Designing a nanobody against a Micromonospora anti-sigma factor antagonist

A tryptophan stood out on the face of the target that concerns us, a large aromatic side chain in a helix otherwise rich in small alanines. Beside that helix ran a beta strand. The protein was an anti-sigma factor antagonist from Micromonospora, possibly a single domain of it, and the binder was a nanobody of 118 residues.

The target sequence: MGQHSDRFHVEITVGDQVVDVRAVGEIDIATVGSFRAALWAAPARPLLRLDLSGVRVLSAAAVRTLIAAHLRVRARGGELVLVDPDPVVARVLRAAGLHRVLPVRQSATVATAGVTELVPA

The starting nanobody: QVQLVESGGGLVQAGGSLRLSCAASGSVSNIYSMGWYRQAPGKQRDFLAVIVSEAFTIYADSVKGRFTISRDNAKNTAYLQMNSLKVEDTAVYYCAAKLTEDDESDYWGQGTQVTVSS

Every structure here was a model, and each gain or loss in binding was computed, with no experiment to confirm it. Residues were numbered consecutively along each chain, not by an antibody scheme.

At the start, the binder's CDR2 laid Phe56 against the target's Ile12, Ala38 and Ala41, and Ile58 against Ile12 and Ala41. In the framework, Phe47 rested on the target's Val14 and Pro43, and Asp61 made a backbone hydrogen bond with Val14. From CDR3, Glu101 formed a salt bridge with the target's Arg36 and leaned on the tryptophan, Trp40.

We began with V52M in CDR2, where the binder's valine had grazed the target's Ala41. The design was a poorer predicted binder than the start, which we kept. No reliable pose emerged, so there were no new contacts to read. Perhaps the long methionine was hard to fit beside the helix.

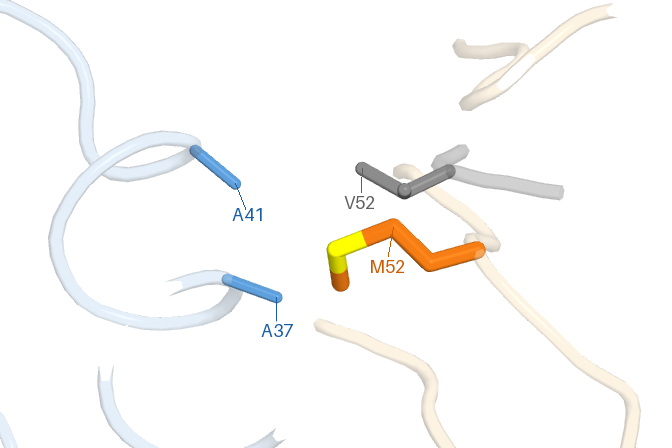
The V52M change near the target's Ala37 and Ala41, with the old side chain in gray, the new one in orange and target residues in blue. Throughout, dashed lines are the polar contacts of just the one model drawn; the text counts only contacts that most of the models share.

The second design combined A55N and F56V in CDR2. Ala55 had made no lasting contact, while Phe56 had touched the target's Ile12, Ala38 and Ala41. This pair outperformed the start in silico by a wide margin and became the best design so far. The nanobody shifted, with Val56 settling on the target's Ala37 and Ala38 and Asn55 brushing its Gln3. A smaller side chain may have let the loop sit closer to the helix, though neither change was tested alone.

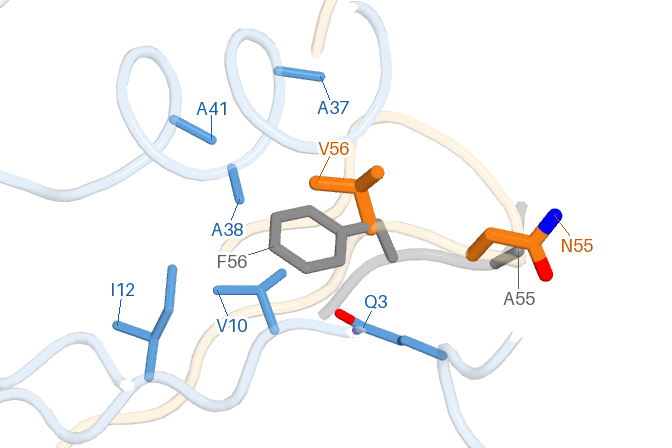
F56V and A55N, shown with target residues including Gln3, Ile12, Ala37, Ala38 and Ala41.

Next came D106P in CDR3, at an aspartate that had no regular contact with the target. It was computed to be favorable, and we carried it forward. The proline stayed clear of the target too, so contacts did not explain the gain. Proline restricts the backbone and might have steadied the loop.

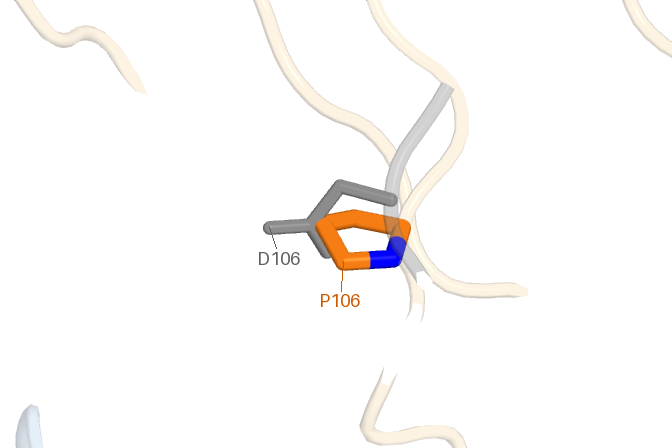
The D106P change, with no target residue near enough to be drawn.

The fourth design paired Y32F in CDR1 with I58M in CDR2. Tyr32 had only skimmed the target's Ala37, and Ile58 had lain against its Ile12, Ala41 and Ala42. The result was a better predicted binder, and both changes were kept. Phe32 now pressed on the target's Ala37, Trp40 and Ala41, while Met58 added Val14 and Ala38 to the isoleucine's contacts. The binder's Val56 reached Ser34, its Tyr59 made a backbone hydrogen bond with Val14, and its Lys64 bonded to Thr13, although its Val50 left Ala41. Fuller coverage of the greasy surface between strand and helix was a likely reason, but the credit could not be divided.

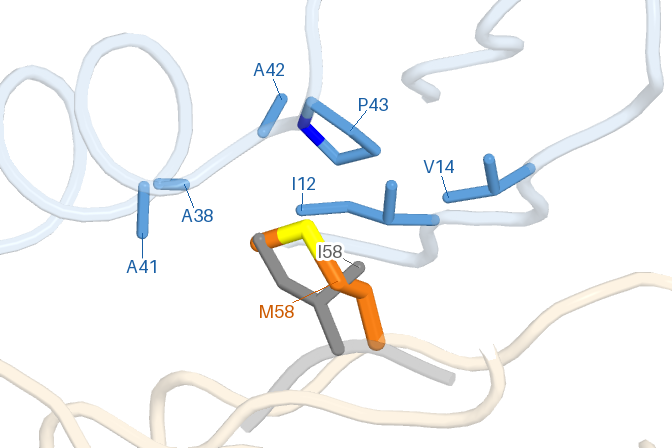
I58M among the target's Ile12, Val14, Ala38, Ala41, Ala42 and Pro43.

Then we tried V52Q, M58V and E101Y together. Val52 had lightly touched the target's Ala37 and Ala41, Met58 had spanned strand and helix, and Glu101 had engaged Arg36 and Trp40. The design underperformed the best design so far badly in silico and was dropped. In a shifted pose, Val58 reached only Ile12, Gln52 merely skirted the helix, and Tyr101 kept Trp40 without the salt bridge. The binder's Asn55 and Val56 found new contacts on the strand, but its Phe32 lost Trp40 and Ala41, and its Phe47 lost Pro43. The lost packing and the lost charge pair could both have contributed.

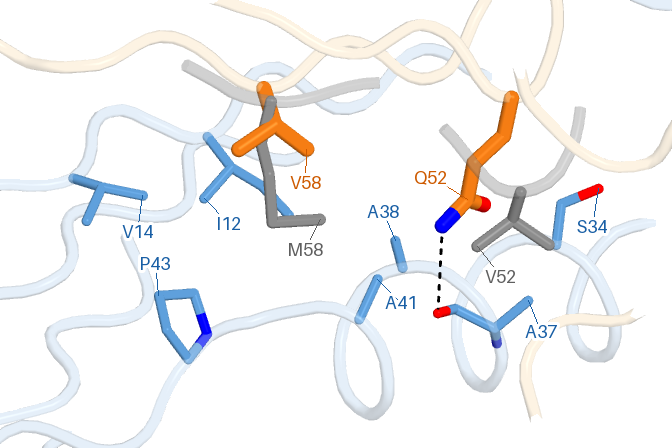
M58V and V52Q, with target residues including Ile12, Val14, Ala37, Ala38 and Ala41.

The sixth design made the change E54D, at a CDR2 glutamate with no consistent target contact. Predicted binding was about the same, and we stayed with the glutamate. The aspartate found no partner either, so shortening this acid probably mattered little.

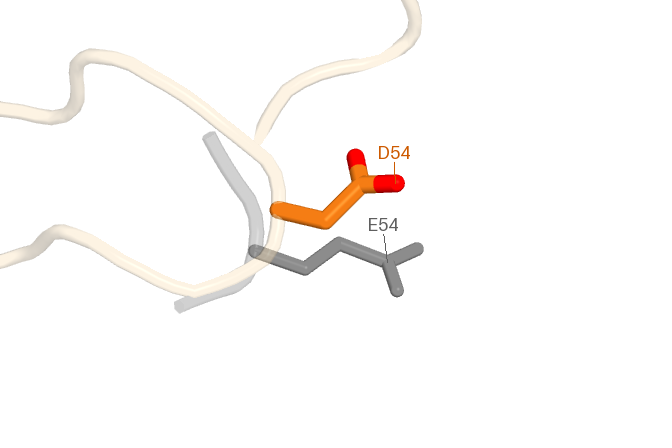
The E54D change, with no target residue close enough to appear.

The seventh brought in F32L, Y59F and D102Y. Phe32 had rested on the target's Ala37, Trp40 and Ala41, Tyr59 had bonded to Val14 through the backbone, and Asp102 in CDR3 had grazed Trp40. This set was computed to be strongly unfavorable and was set aside. Phe59 kept the backbone bond, but neither Leu32 nor Tyr102 held on to the target. The binder's Val56 also lost Ala37, and its Lys64 lost a hydrogen bond to the backbone of Ile12. In this pose, losing the ring against the helix was a plausible cost.

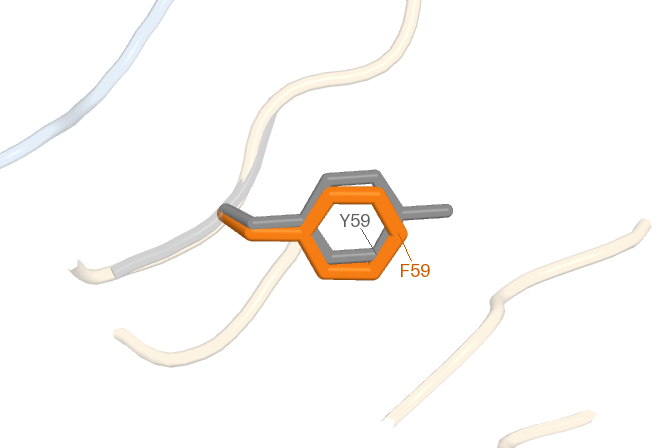
The Y59F change, with no target residue within drawing distance.

The eighth design changed two of those positions differently, with F32Y and Y59M, again replacing the ring on the helix and the tyrosine bonded to the target's Val14. It was a poorer predicted binder, so neither change was kept. Tyr32 only brushed Ala37 and Trp40, and Met59 lost the backbone bond, keeping just a faint touch on Val14. Either loosening might have accounted for the decline.

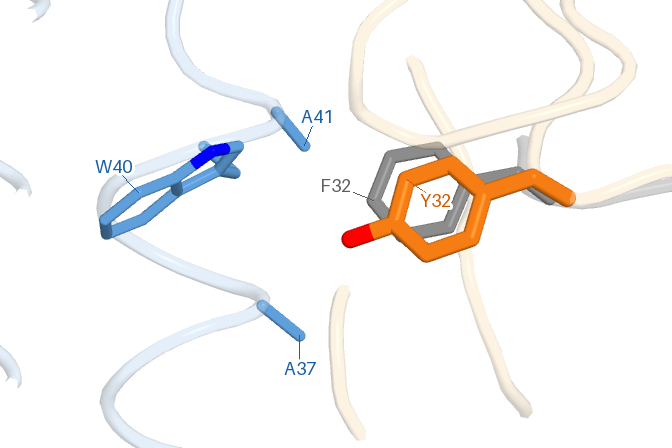
F32Y beside the target's Ala37, Trp40 and Ala41.

The ninth tried F32I and Y59R, starting from the same helix and strand contacts. It underperformed heavily in silico and was discarded. Arg59 preserved the backbone bond with the target's Val14, but Ile32 lost touch with the target, and the Val56 contact with Ala37 and the Lys64 bond to Ile12 disappeared again. The resemblance to the leucine design suggested that a branched aliphatic residue could not stand in for a ring at position 32, though neither was tested alone.

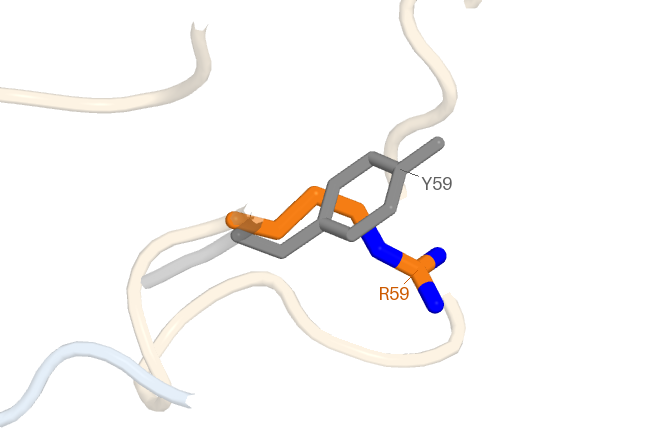
The Y59R change, with no target residue near enough to show.

The tenth design combined F32Y, V52I and D102Y. Phe32 had sat on the target's Ala37, Trp40 and Ala41, Val52 had skimmed Ala37 and Ala41, and Asp102 had just reached Trp40. The combination was computed to be favorable and became the best design so far. The changed residues themselves touched little: Tyr32 grazed Ala37, Ile52 remained light on the same alanines, and Tyr102 had no stable contact. But the nanobody moved. Its Asn55 now hydrogen-bonded to the backbone of the target's Phe8, lay against His9 and paired backbone to backbone with Val10, while its Phe47 left Val14 and Pro43 and its Val56 left Ala37. The gain probably came from CDR2 lining up along the target's strand, which may have made close packing at position 32 dispensable.

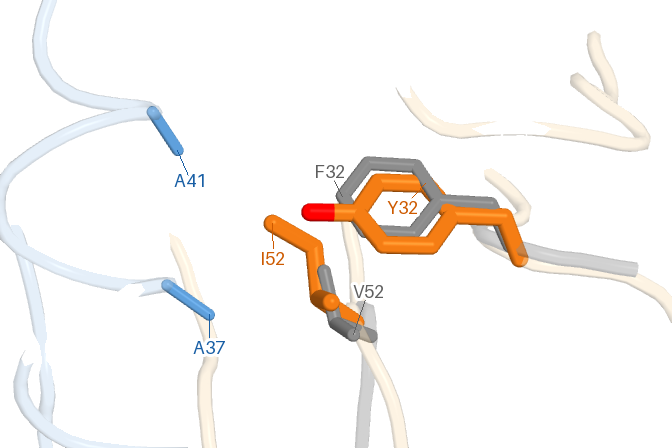
F32Y and V52I near the target's Ala37 and Ala41, with the old binder laid onto the new pose.

From there we tried V56I and M58V. Val56 had touched the target's Ser34 and Ala38, and Met58 its Ile12, Val14 and Ala41. This was a much poorer predicted binder, and we left it behind. Ile56 added Ala37, but Val58 again reached only Ile12, and the binder's Glu101 lost its salt bridge with Arg36. Both designs with Val58 thus fared badly, hinting that valine was too short to bridge strand and helix.

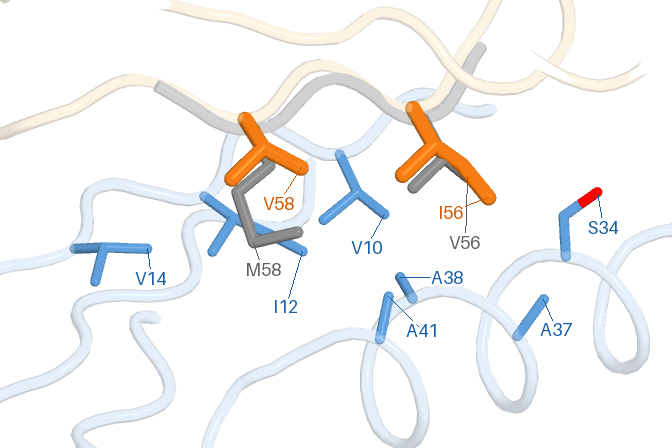
V56I and M58V, with target residues including Ile12, Val14, Ser34, Ala37, Ala38 and Ala41.

The twelfth design made the changes I52V and N55S. Ile52 had brushed the target's Ala37 and Ala41, while Asn55 had touched His9 and hydrogen-bonded with Phe8, Val10 and Ser34. It fell far short of the best design so far in silico and was not kept. Val52 touched the same alanines, but Ser55 came away from the target and the pose shifted. The binder's Thr57 lost its backbone bonds with Val10 and Ile12, and its Tyr59 left Glu11, although Phe47 regained Val14 and Pro43 and Met58 regained Ala38. Asparagine had likely helped anchor the strand pairing, but the return to Val52 may also have favored the older pose.

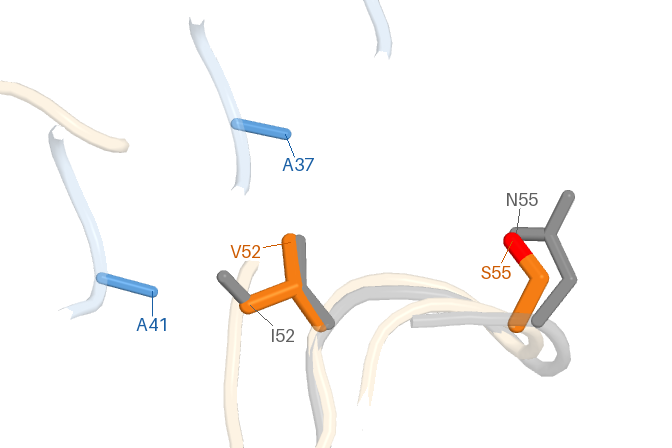
N55S and I52V, with the target's Ala37 and Ala41 drawn and the old binder superimposed on the new pose.

Next were V56N and T57R, replacing the valine on the target's Ser34 and Ala38 and the threonine paired with its Val10 and Ile12. They were computed to be highly unfavorable and were dropped. No trustworthy pose was found, so any reason was a guess. A polar amide may have suited the helix poorly, or a long arginine may have disturbed the pairing.

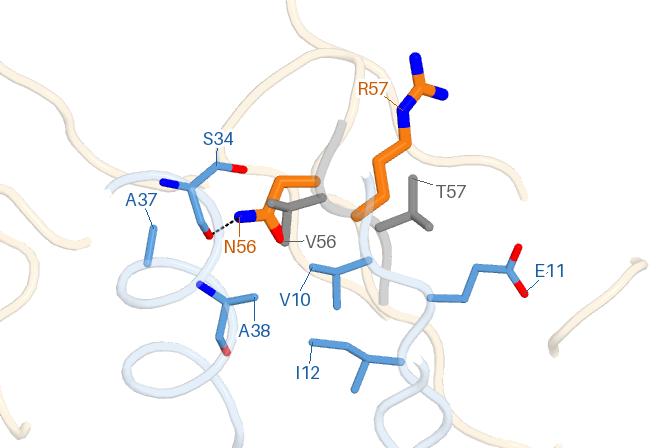
V56N and T57R, with the target's Val10, Glu11, Ile12, Ser34, Ala37 and Ala38.

The fourteenth design carried Y32W, T57A and Y59F. Tyr32 had grazed the target's Ala37, and Thr57 had backbone bonds with Val10 and Ile12. Tyr59 had backbone bonds with Ile12 and Val14 and lay against Glu11. It performed about equally in silico, so the best design so far stood. Trp32 sat more firmly on Ala37, and Ala57 and Phe59 kept their predecessors' contacts. With the bonds coming from the backbone, neither hydroxyl at 57 or 59 seemed necessary.

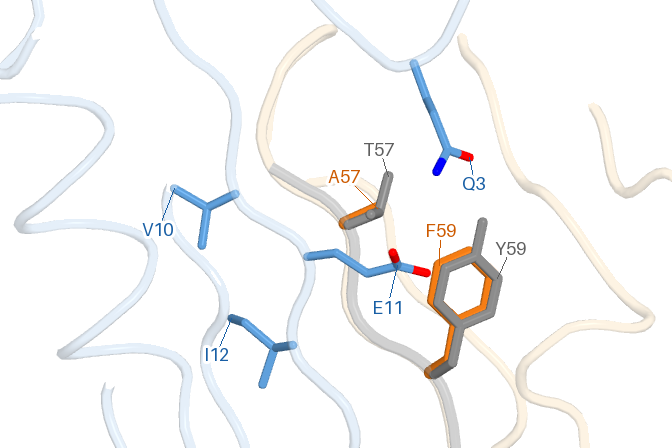
Y59F and T57A, with the target's Gln3, Val10, Glu11 and Ile12.

We then tried I52Q, T57V and Y59R, replacing the light touch on the target's Ala37 and Ala41 and the same two strand-pairing residues. The design was a far poorer predicted binder and was set aside. The backbone bonds at 57 and 59 survived, but Arg59 did not lie against Glu11, despite its opposite charge, and Gln52 only skimmed the helix alanines. The binder's Asn55 lost its bonds to Phe8 and Ser34, and its Asp61 traded packing on Val14 for Thr13. A polar residue beside the alanines and the missing ring at 59 were both plausible causes.

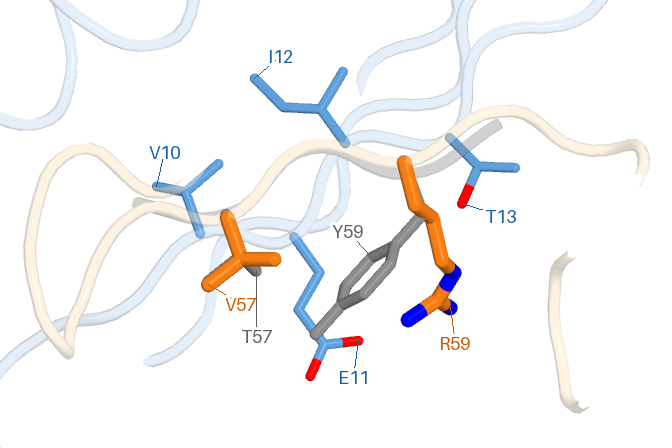
Y59R and T57V beside the target's Val10, Glu11, Ile12 and Thr13.

The sixteenth design paired I52L with Y59F. Ile52 had lightly met the target's Ala37 and Ala41, and Tyr59 had engaged its Glu11, Ile12 and Val14. The pair was computed to be roughly neutral and was not adopted. Leu52 fitted more snugly on both alanines and Phe59 kept the tyrosine's contacts, while the binder's Asn55 lost its bonds to Phe8 and Ser34. The gain and loss may have cancelled, or those bonds may have mattered little.

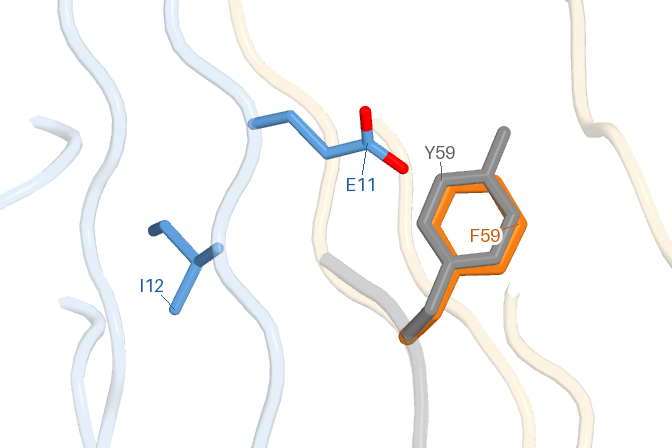
Y59F next to the target's Glu11 and Ile12.

The best overall was therefore the tenth design, a far better predicted binder than the start, with a confidently modelled interface. It carried V52I, A55N, F56V, I58M, D102Y and D106P, and position 32 had returned to tyrosine.

The final nanobody: QVQLVESGGGLVQAGGSLRLSCAASGSVSNIYSMGWYRQAPGKQRDFLAVIISENVTMYADSVKGRFTISRDNAKNTAYLQMNSLKVEDTAVYYCAAKLTEYDESPYWGQGTQVTVSS

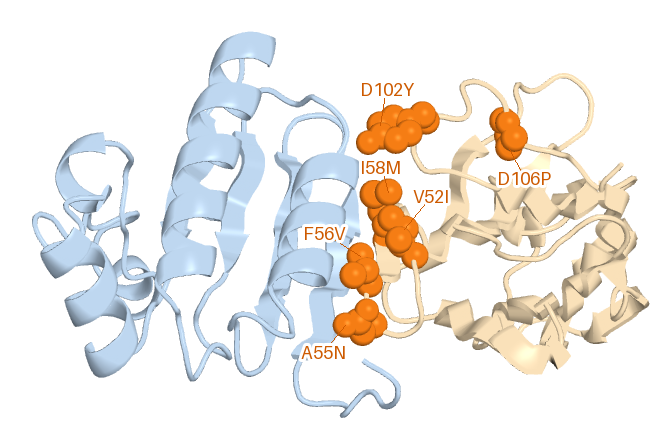
The whole final complex, with the target in pale blue, the binder in pale orange and side chains that differ from the start as orange spheres.

So what did this target want? Above all, the predictions favored a binder that paired with its strand, using the backbones of binder residues 55, 57, 59 and 61 against the target's Val10, Ile12 and Val14, with the binder's Lys64 resting on Thr13. They favored asparagine at 55, threonine or alanine at 57, and tyrosine or phenylalanine at 59 to lie over Glu11. Toward the helix, they favored a compact valine at 56 on Ser34 and Ala38, a long methionine at 58 spanning Ile12, Val14 and Ala41, and isoleucine or leucine at 52. An aromatic residue at 32 and a glutamate at 101, facing the target's Arg36, completed the picture, while proline at 106 helped without touching the target.

The predictions disfavored methionine at 52. They also went against designs with glutamine at 52, leucine or isoleucine at 32, serine at 55, asparagine at 56 with arginine at 57, valine at 58, or arginine or methionine at 59. Those changes always came in company, so each was a substitution to be wary of, without being a proven cause.